# Reshaping a nanobody against a Bacillota LPS biosynthesis protein

A glutamine on a helix near the target's N-terminus sits in the middle of this site, where side chains from all three of the nanobody's CDR loops meet it. The target is an LPS biosynthesis protein from Bacillota, possibly a single domain of it. All structures here are computed, as is every verdict on whether a change helps, harms or leaves binding alone; nothing is measured.

Target sequence: MKNKKLSSEEIKQIELNLLLKLDEICKKYKLRYYLCGGTLLGAVRHKGFIPWDDDIDVLMPREDFEKLLRLEKKQKQDAVEKIVSWKSGNSIYPFIKLINTNTVLKEKYLSEEFTTGIWIDIFPLDGMPDDEKIIAKKFKKIKFYKTILLTAYSEMGKGATWYAALAKRVLIPICKHLNTEKLCNKLNAISKEYPIDKSPYVGGFLWGYGPQEKMPKEFLEPVKVEFEGHMFPAPKCWDFYLTQLYGDYMQLPPENKRISHDFNVYMKENKE

Starting nanobody: EVQLVESGGGLVQAGGSLRLSCVASGIIISKNQMAWYRQPPGNERDWVATIYKDTPRYADSVKGRFTVSRDNAKNTLYLQMNSLEPEDTATYYCWDVRYVIWGQGTLVTVSS

Modelled complex:
């Protein structure tokens, strides 16, 4: 029996369906979320996906993120769209994924034991202090634990270069004895140190890149943007956000800098 | 068991119209994202149209000529194709995006 391989365009349609489902869940439970990263860039520049990129990412304020996380245990076992997290052992990542259970996806650099379905990523938004040196130090600490986590689940011998692949052959066995749930809990504890309601700024600490993630609290005020023919919430400060992350973001990158993810995605033979 | 069955294909002259149907059984499609794809001879499948609730979306190549709709009472998805061109010649597939289920297709041939 053969699994049918899905095209990039088909994968994007399934991801859009997951975003629409997330929107329904958030309306039902009165949860806030915001398009972010390349998804928001795509919405503003392309009215949809960036042509060479098929990721969907959102940010949820910490309290809403935690409410969504608690729904994981309450969902039906046979749900088509499934909330998955590190809390149930169904994900190695310290954030939430919403997956389609009728698909199978294998990531290039992760071991096969951690395959999943097509997904969208849901990151927590936390408070940030004003002092960028404090912010930078916190990002450094997060990067340390993130590196440990990602090394533990990398496929042995696979890396971007021969020396990265060799280093992983030594490090992966060492890192695999580490407790994934404790690492993910530690990352979240570091990320949420500054509550939104007691902080002058907000931002994505957990999976962000650095101090450029610091945003004014108007981030929390939603506006609607078009993405793939539907309207979704975005931060009111979306222009400032995209400028801080991407610079002159309306300019397309040179073709040699347009990087696609290398996924193999299949539909399940038995649709149950 | 779950099935999507397309019908309404056939031979039509350029400028003509056809209405495709996709009857669903074993699932209720009224709340699902539903799509039409087409596969021209010797080519990959291309997206044609998607509908979610009452919001349709169309590929640029068919916008203004094709209309996707559904009849929830009949559990049926439709594609109204007007002003057909020879480039519209393809096997047309119905797809339930949520369940990731395809129909077997219906052939449309547009002669010049």
């Amino acid at each position: 029996m053969k699994n049918k391989k899905l095209s990039s365009e088909e994968i994007k349609q399934i991801e859009l369906n997951l975003l629409l489902k997330l929107d329904e869940i958030c309306k039902k439970y009165k949860l806030r979320y915001y398009l972010c990263g390349g998804t928001l860039l795509g919405a503003v520049r392309h009215k949809g996906f960036i042509p060479w990129d098929d990721d969907i990412d959102v940010l949820m304020p910490r309290e809403d993120f935690e409410k969504l996380l608690r729904l994981e245990k309450k969902q039906k076992q046979d749900a088509v769209e499934k909330i998955v997290s590190w809390k149930s052992g169904n994900s190695i990542y310290p954030f939430i994924k919403l997956i389609n259970t009728n698909t199978v996806l294998k990531e290039k650099y992760l071991s096969e034991e951690f395959t999943t379905g097509i997904w969208i990523d849901i990151f927590p938004l936390d408070g940030m202090p004003d002092d960028e040196k404090i912010i930078a130090k916190k990002f450094k600490k997060i990067k340390f634990y993130k590196t440990i986590l990602l090394t533990a689940y990398s496929e042995m011998g696979k890396g971007a270069t021969w020396y990265a692949a060799l280093a992983k052959r030594v490090l992966i066995p060492i890192c695999k004895h580490l407790n994934t749930e404790k690492l993910c809990n530690k990352l979240n504890a570091i990320s949420k140190e500054y509550p939104i309601d007691k902080s002058p700024y907000v931002g994505g600490f957990l999976w962000g890149y650095g101090p450029q993630e610091k945003m004014p609290k108007e981030f929390l005020e939603p506006v609607k943007v078009e993405f793939e023919g539907h309207m979704f919430p975005a931060p009111k400060c979306w222009d400032f956000y995209l400028t801080q992350l991407y610079g002159d973001y309306m300019q397309l990158p040179p073709e040699n800098k347009r990087i696609s993810h290398d996924f193999n995605v299949y539909m399940k033979e038995n649709k149950e | 068991e779950v099935q999507l069955v397309e019908s309404g294909g056939g031979l039509v002259q350029a400028g003509g119209s056809l209405r495709l149907s996709c009857v669903a059984s074993g699932i209720i499609i009224s709340k699902n994202q539903m799509a039409w794809y087409r596969q021209p001879p010797g080519n990959e499948r291309d997206w044609v149209a998607t509908i979610y609730k009452d919001t349709p979306r169309y590929a640029d190549s068919v916008k203004g000529r094709f209309t996707v709709s559904r009849d929830n009472a009949k559990n049926t998805l439709y594609l109204q194709m007007n002003s057909l061109e020879p480039e519209d010649t393809a096997t047309y597939y119905c797809w339930d995006v949520r369940y990731v289920i395809w129909g077997q297709g219906t052939l449309v041939t547009v002669s010049s």

Numbering runs sequentially along each chain and follows no antibody scheme. The glutamine is target Q13, and its helix also presents E9, E10, I14, L16, N17, L20 and E24. The nanobody's CDR2 reaches target E228 to H230 on one side, while CDR3 lies against target V80, E81, N100 to T103 and M267 on the other.

Each step modifies the best design so far, the template, and is compared with it. Changes always refer to nanobody residues.

## 1. I28T

I28T leaves predicted affinity about where it is. This CDR1 position makes no lasting contact with the target as either isoleucine or threonine, so the smaller, more polar side chain has little to disturb. The starting design remains the template.

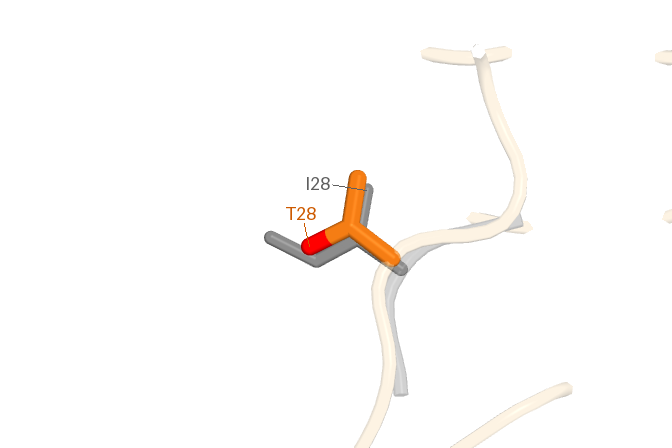
I28T, with no target residue near enough to draw; close-ups show the old side chain in gray, the new in orange and target residues in blue. These views use one predicted model apiece and draw its polar contacts as dashes; the text follows the consensus of the predictions, so the two can differ.

## 2. Y52H/R57S/V100L

Y52H/R57S/V100L is predicted to bind more weakly. In CDR2, Y52 lies against target L20 and H230 and hydrogen-bonds to E24; the shorter histidine keeps the packing but loses the bond. R57 forms a salt bridge with target E228, hydrogen-bonds to its backbone and to Q13, and rests on G229. Serine merely grazes E228.

In CDR3, leucine retains V100's contacts with target I14, N102 and M267 but gives up T103. Nanobody Y99 also loses its backbone hydrogen bond to target N102, and W47 touches Q13 in place of W95. The lost polar contacts are a plausible cause, though the changes cannot be separated. None is kept.

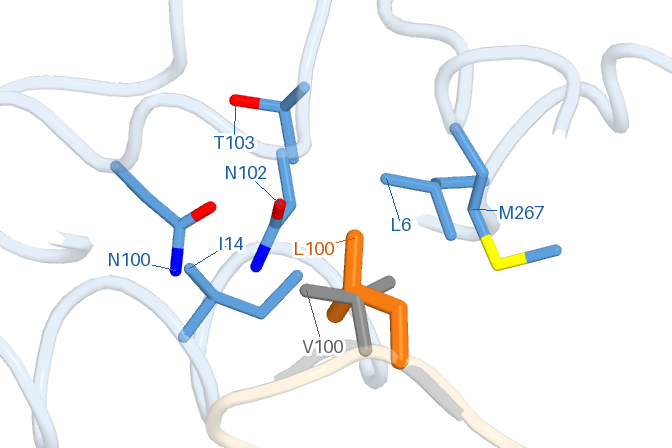
V100L among target L6, I14, N100, N102, T103 and M267.

## 3. T50H/V97Y/V100L

With T50H/V97Y/V100L, predicted affinity falls sharply. The variant cannot be placed reliably on the target, so only the old contacts are informative. T50 in CDR2 brushes target Q13, V97 in CDR3 sits against Q13 and I14, and V100 also meets I14. All three replacements are larger and may crowd the helix. The template stands.

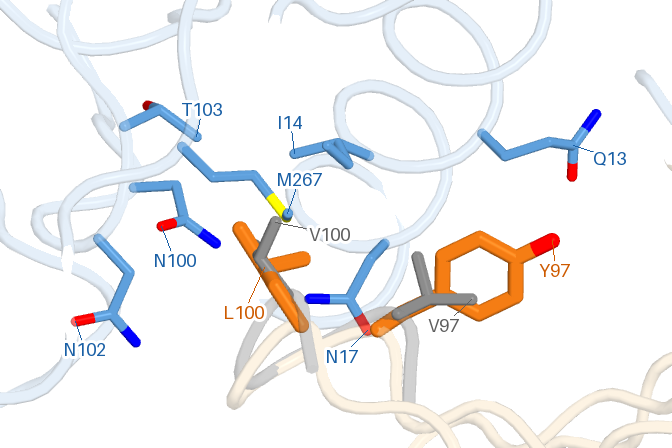
V97Y and V100L near target Q13, I14, N17, N102, T103 and M267.

## 4. R57E/Y99F

R57E/Y99F comes out behind in the prediction. Glutamate at 57 still touches target G229, but it loses the arginine's hydrogen bonds and salt bridge and brings a negative charge toward E228. In CDR3, phenylalanine preserves Y99's packing on target V80 and its backbone bond to N102, which makes the charge reversal the likelier culprit. New contacts from nanobody Q33 and V97 to target N17 do not make up the difference, and both changes are dropped.

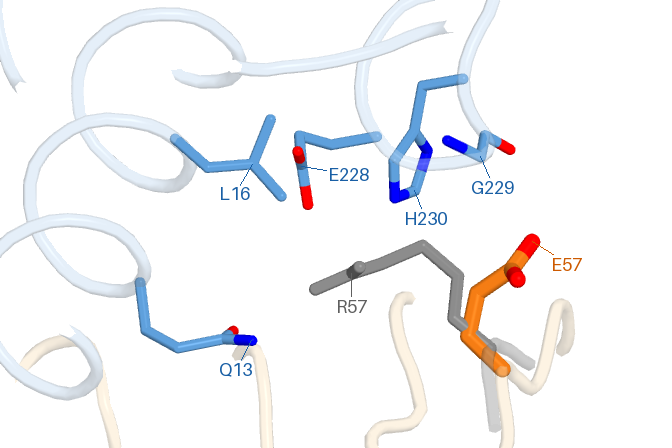
R57E beside target Q13, L16, E228, G229 and H230.

## 5. Y52F/V100E/I101L

The modelled interaction gets much weaker with Y52F/V100E/I101L. No trustworthy arrangement of the complex emerges. Phenylalanine lacks the hydroxyl that Y52 offers target E24, and glutamate at 100 puts a charge where valine nestles against target I14 and M267. Either could be costly, whereas I101 in CDR3 has no stable contact to lose. The template is unchanged.

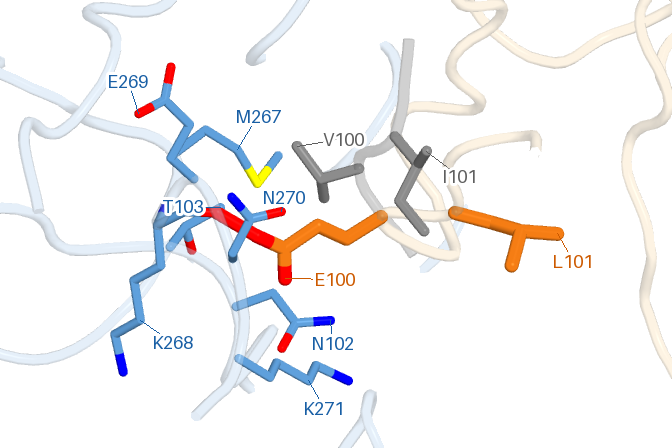
V100E and I101L with target N102, T103 and M267 through K271.

## 6. K31T

K31T is predicted to bind better. Neither lysine nor threonine at this CDR1 position stays in touch with the target, so the contacts do not explain the gain. Removing a positive charge or altering the loop's preferred shape might matter, but that is conjecture. This variant becomes the template.

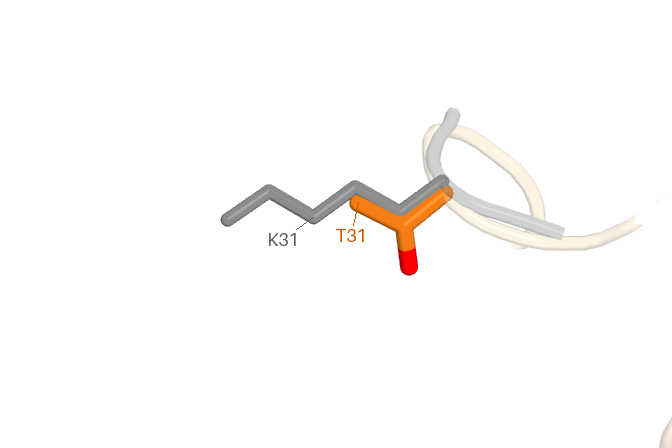
K31T, with no target residue close enough to be shown.

## 7. Y99N

Y99N makes no appreciable difference to predicted binding. Asparagine gives up the ring's contact with target V80 but keeps the hydrogen bond to N102, which comes from the nanobody's backbone and needs no particular side chain. The ring apparently contributes little. The template retains Y99.

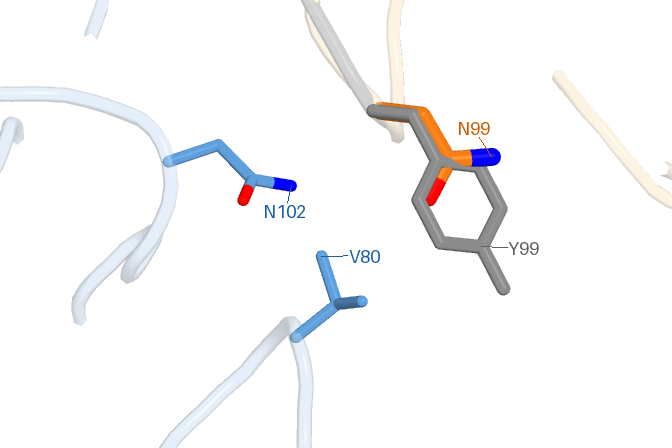
Y99N next to target V80 and N102.

## 8. T31L/Q33M/Y99N

Predicted affinity rises with T31L/Q33M/Y99N. In CDR1, Q33 hydrogen-bonds to target Q13 and leans on N17. Methionine gives up that bond, keeps N17 and reaches L16, a suitable partner for its flexible, nonpolar chain. Position 31 still makes no contact, and N99 now only skims target V80 and N102. Nanobody R98 also no longer sits close to the like charge of target K21.

The added hydrophobic contact is an attractive explanation, especially as Y99N alone is neutral, but Q33M is not isolated here. All three changes enter the template.

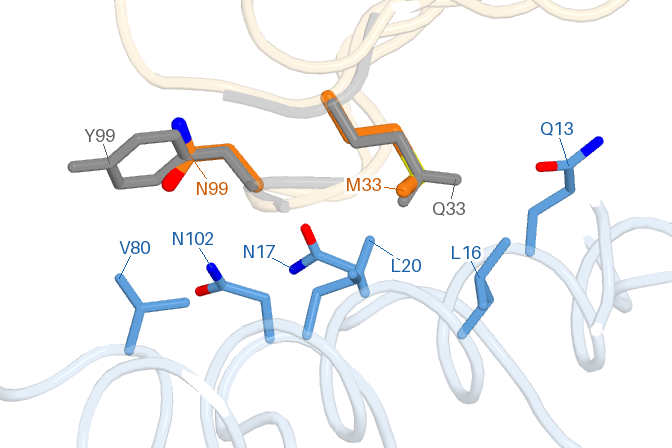
Q33M and Y99N with target Q13, L16, N17, L20, V80 and N102.

## 9. Y52N/R57S

Y52N/R57S falls far behind in the prediction. The model finds no convincing way to seat it. Both CDR2 side chains become much shorter, which presumably removes the ring lying on target L20 and H230 together with the arginine linking Q13 and E228. Neither change is carried forward.

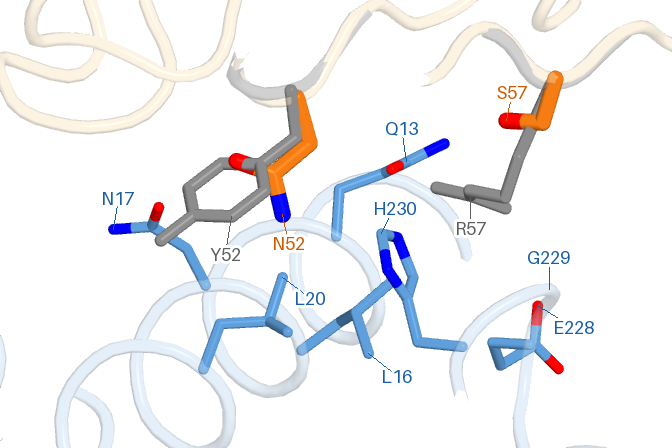
Y52N and R57S, laid onto the earlier design's pose, near target Q13, L20, E228, G229 and H230.

## 10. R98E

R98E is predicted to bind far worse. In the template, this CDR3 arginine lies along target V80 and E81, forms a salt bridge with E81 and makes a backbone hydrogen bond to N100. The variant's position on the target is too uncertain to read contacts from, but glutamate would turn that attraction into repulsion. Because the change is made alone, the loss belongs to position 98. The arginine stays.

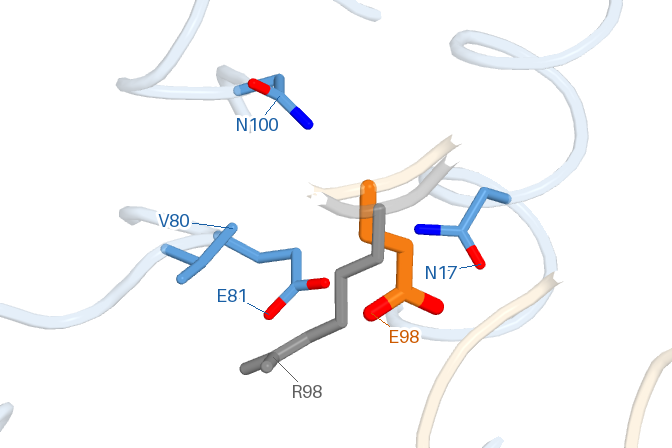
R98E, overlaid on the earlier design's pose, with target N17, V80, E81 and N100.

## 11. M33R/R57N/W95Y

For M33R/R57N/W95Y, the modelled interaction weakens greatly. No dependable binding geometry is found. Arginine at 33 would bring a charge to target L16, and asparagine at 57 cannot form the salt bridge to E228. In CDR3, tyrosine offers less surface than W95, which spreads across target E10, Q13 and I14. Any of these could contribute, and the template is retained.

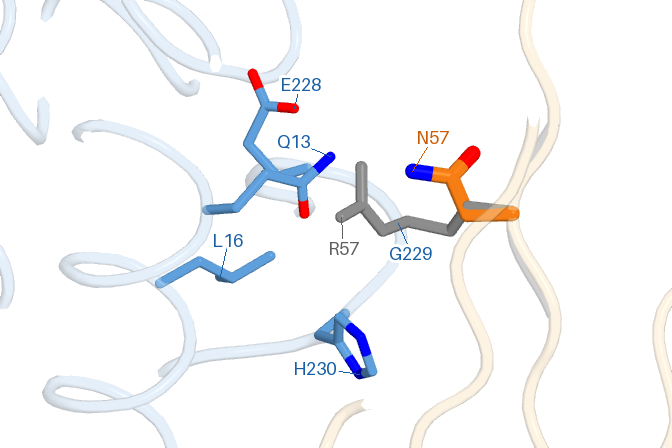
R57N, superposed on the earlier design's pose, with target Q13, L16, E228, G229 and H230.

## 12. M33L/Y52R

M33L/Y52R lowers predicted affinity by a wide margin. Leucine keeps methionine's contacts with target L16 and N17. Arginine at 52 might be expected to pair with target E24, but it hydrogen-bonds to N17 instead, keeping L20 and losing both E24 and H230.

The hydrogen bonds that nanobody T50 and R57 make to target Q13 in the template also disappear, although N99 recovers its backbone bond to N102. The pattern suggests that replacing the tyrosine unsettles CDR2 more widely. Both changes are discarded.

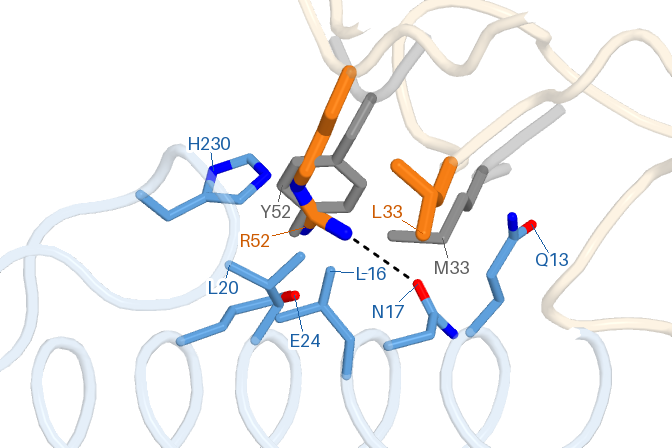
M33L and Y52R among target Q13, L16, N17, L20, E24 and H230.

## 13. S30E/L31T

S30E/L31T comes out ahead in the prediction. Neither CDR1 position has a persistent target contact before or after. The one gain at the interface is the return of the backbone hydrogen bond from nanobody N99 to target N102. An indirect effect of charge or loop shape is possible, but the contacts leave the cause open. The pair joins the template.

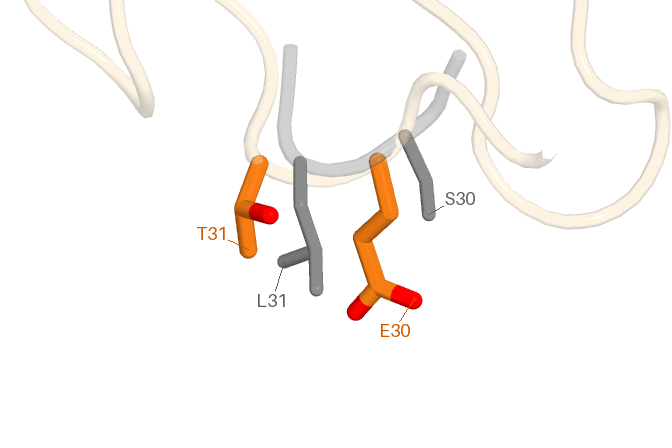
S30E and L31T, with no target residue within drawing range.

## 14. M33L/Y52I/T55S

M33L/Y52I/T55S is predicted to bind much more weakly. This time leucine at 33 touches target N17 but misses L16. Isoleucine at 52 holds on to L20 while losing H230 and E24, and serine, a methyl group smaller than T55, hardly reaches H230. Nanobody T50 loses its bond to target Q13, and R57 gains some packing on E228. With H230 released from both CDR2 positions, that edge of the interface probably loosens. The template stays as it is.

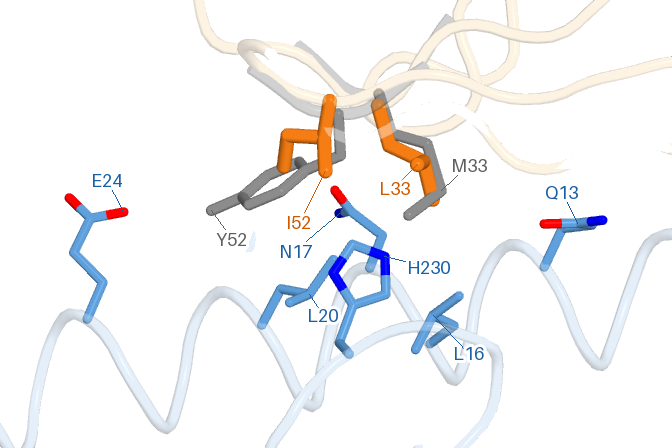
M33L and Y52I facing target Q13, L16, N17, L20, E24 and H230.

## 15. K53N/R57E/V100W

Predicted affinity drops steeply with K53N/R57E/V100W. The variant settles into no credible complex. K53 in CDR2 has only a glancing contact with target E24, so the other changes look more suspect. Glutamate at 57 would again face target E228, and tryptophan is probably too bulky for valine's niche between I14, N102, T103 and M267. None is adopted.

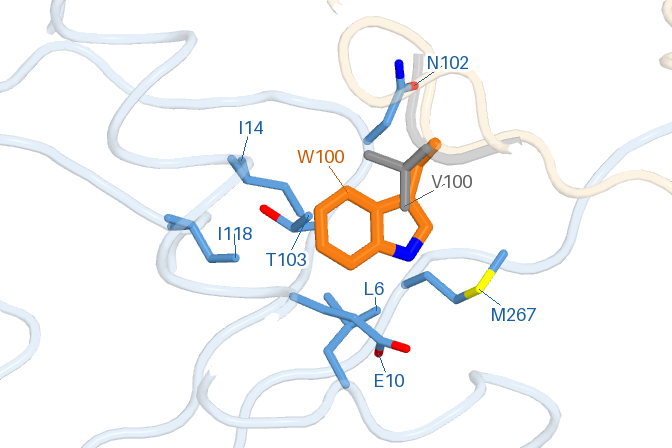
V100W, placed on the earlier design's pose, among target L6, E10, I14, N102, T103, I118 and M267.

## The resulting design

The best design is the one from step 13, which differs from the start by S30E/K31T/Q33M/Y99N. It is predicted to bind far better than the starting nanobody, and its interface is modelled with confidence.

Final nanobody: EVQLVESGGGLVQAGGSLRLSCVASGIIIETNMMAWYRQPPGNERDWVATIYKDTPRYADSVKGRFTVSRDNAKNTLYLQMNSLEPEDTATYYCWDVRNVIWGQGTLVTVSS

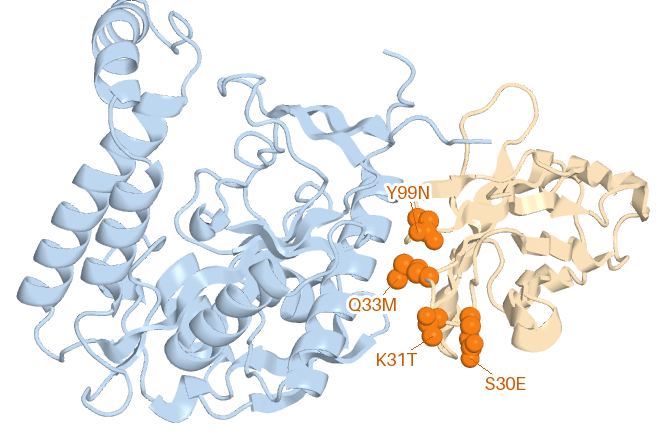
The whole final complex, with the target in pale blue, the nanobody in pale orange and side chains that differ from the start as orange spheres.

## What this target wants

The predictions favor arginines facing the target's glutamates: R98 against E81, and R57 against E228, where it also bonds to Q13. At nanobody position 52 they favor tyrosine, which combines a ring for target L20 and H230 with a hydroxyl for E24. T55 adds support at H230. The case for R98 rests on a single change, while positions 52 and 57 are only ever altered alongside others.

Along the target helix, the favored design has nonpolar side chains of fitting size: M33 at L16 and N17, W95 and V97 over Q13 and I14, and a compact V100 between I14 and M267. T50 adds a hydrogen bond to Q13. The nanobody framework takes part too, with Y37, R45, W47 and W102 gathered around target E9 and E10.

Nanobody positions 28 and 99 tolerate the substitutions tried, and changes at 30 and 31 can improve predicted binding without touching the target. The predictions argue against acidic residues at 57 and 98, short side chains at 57, replacing Y52, and adding bulk or charge at 100.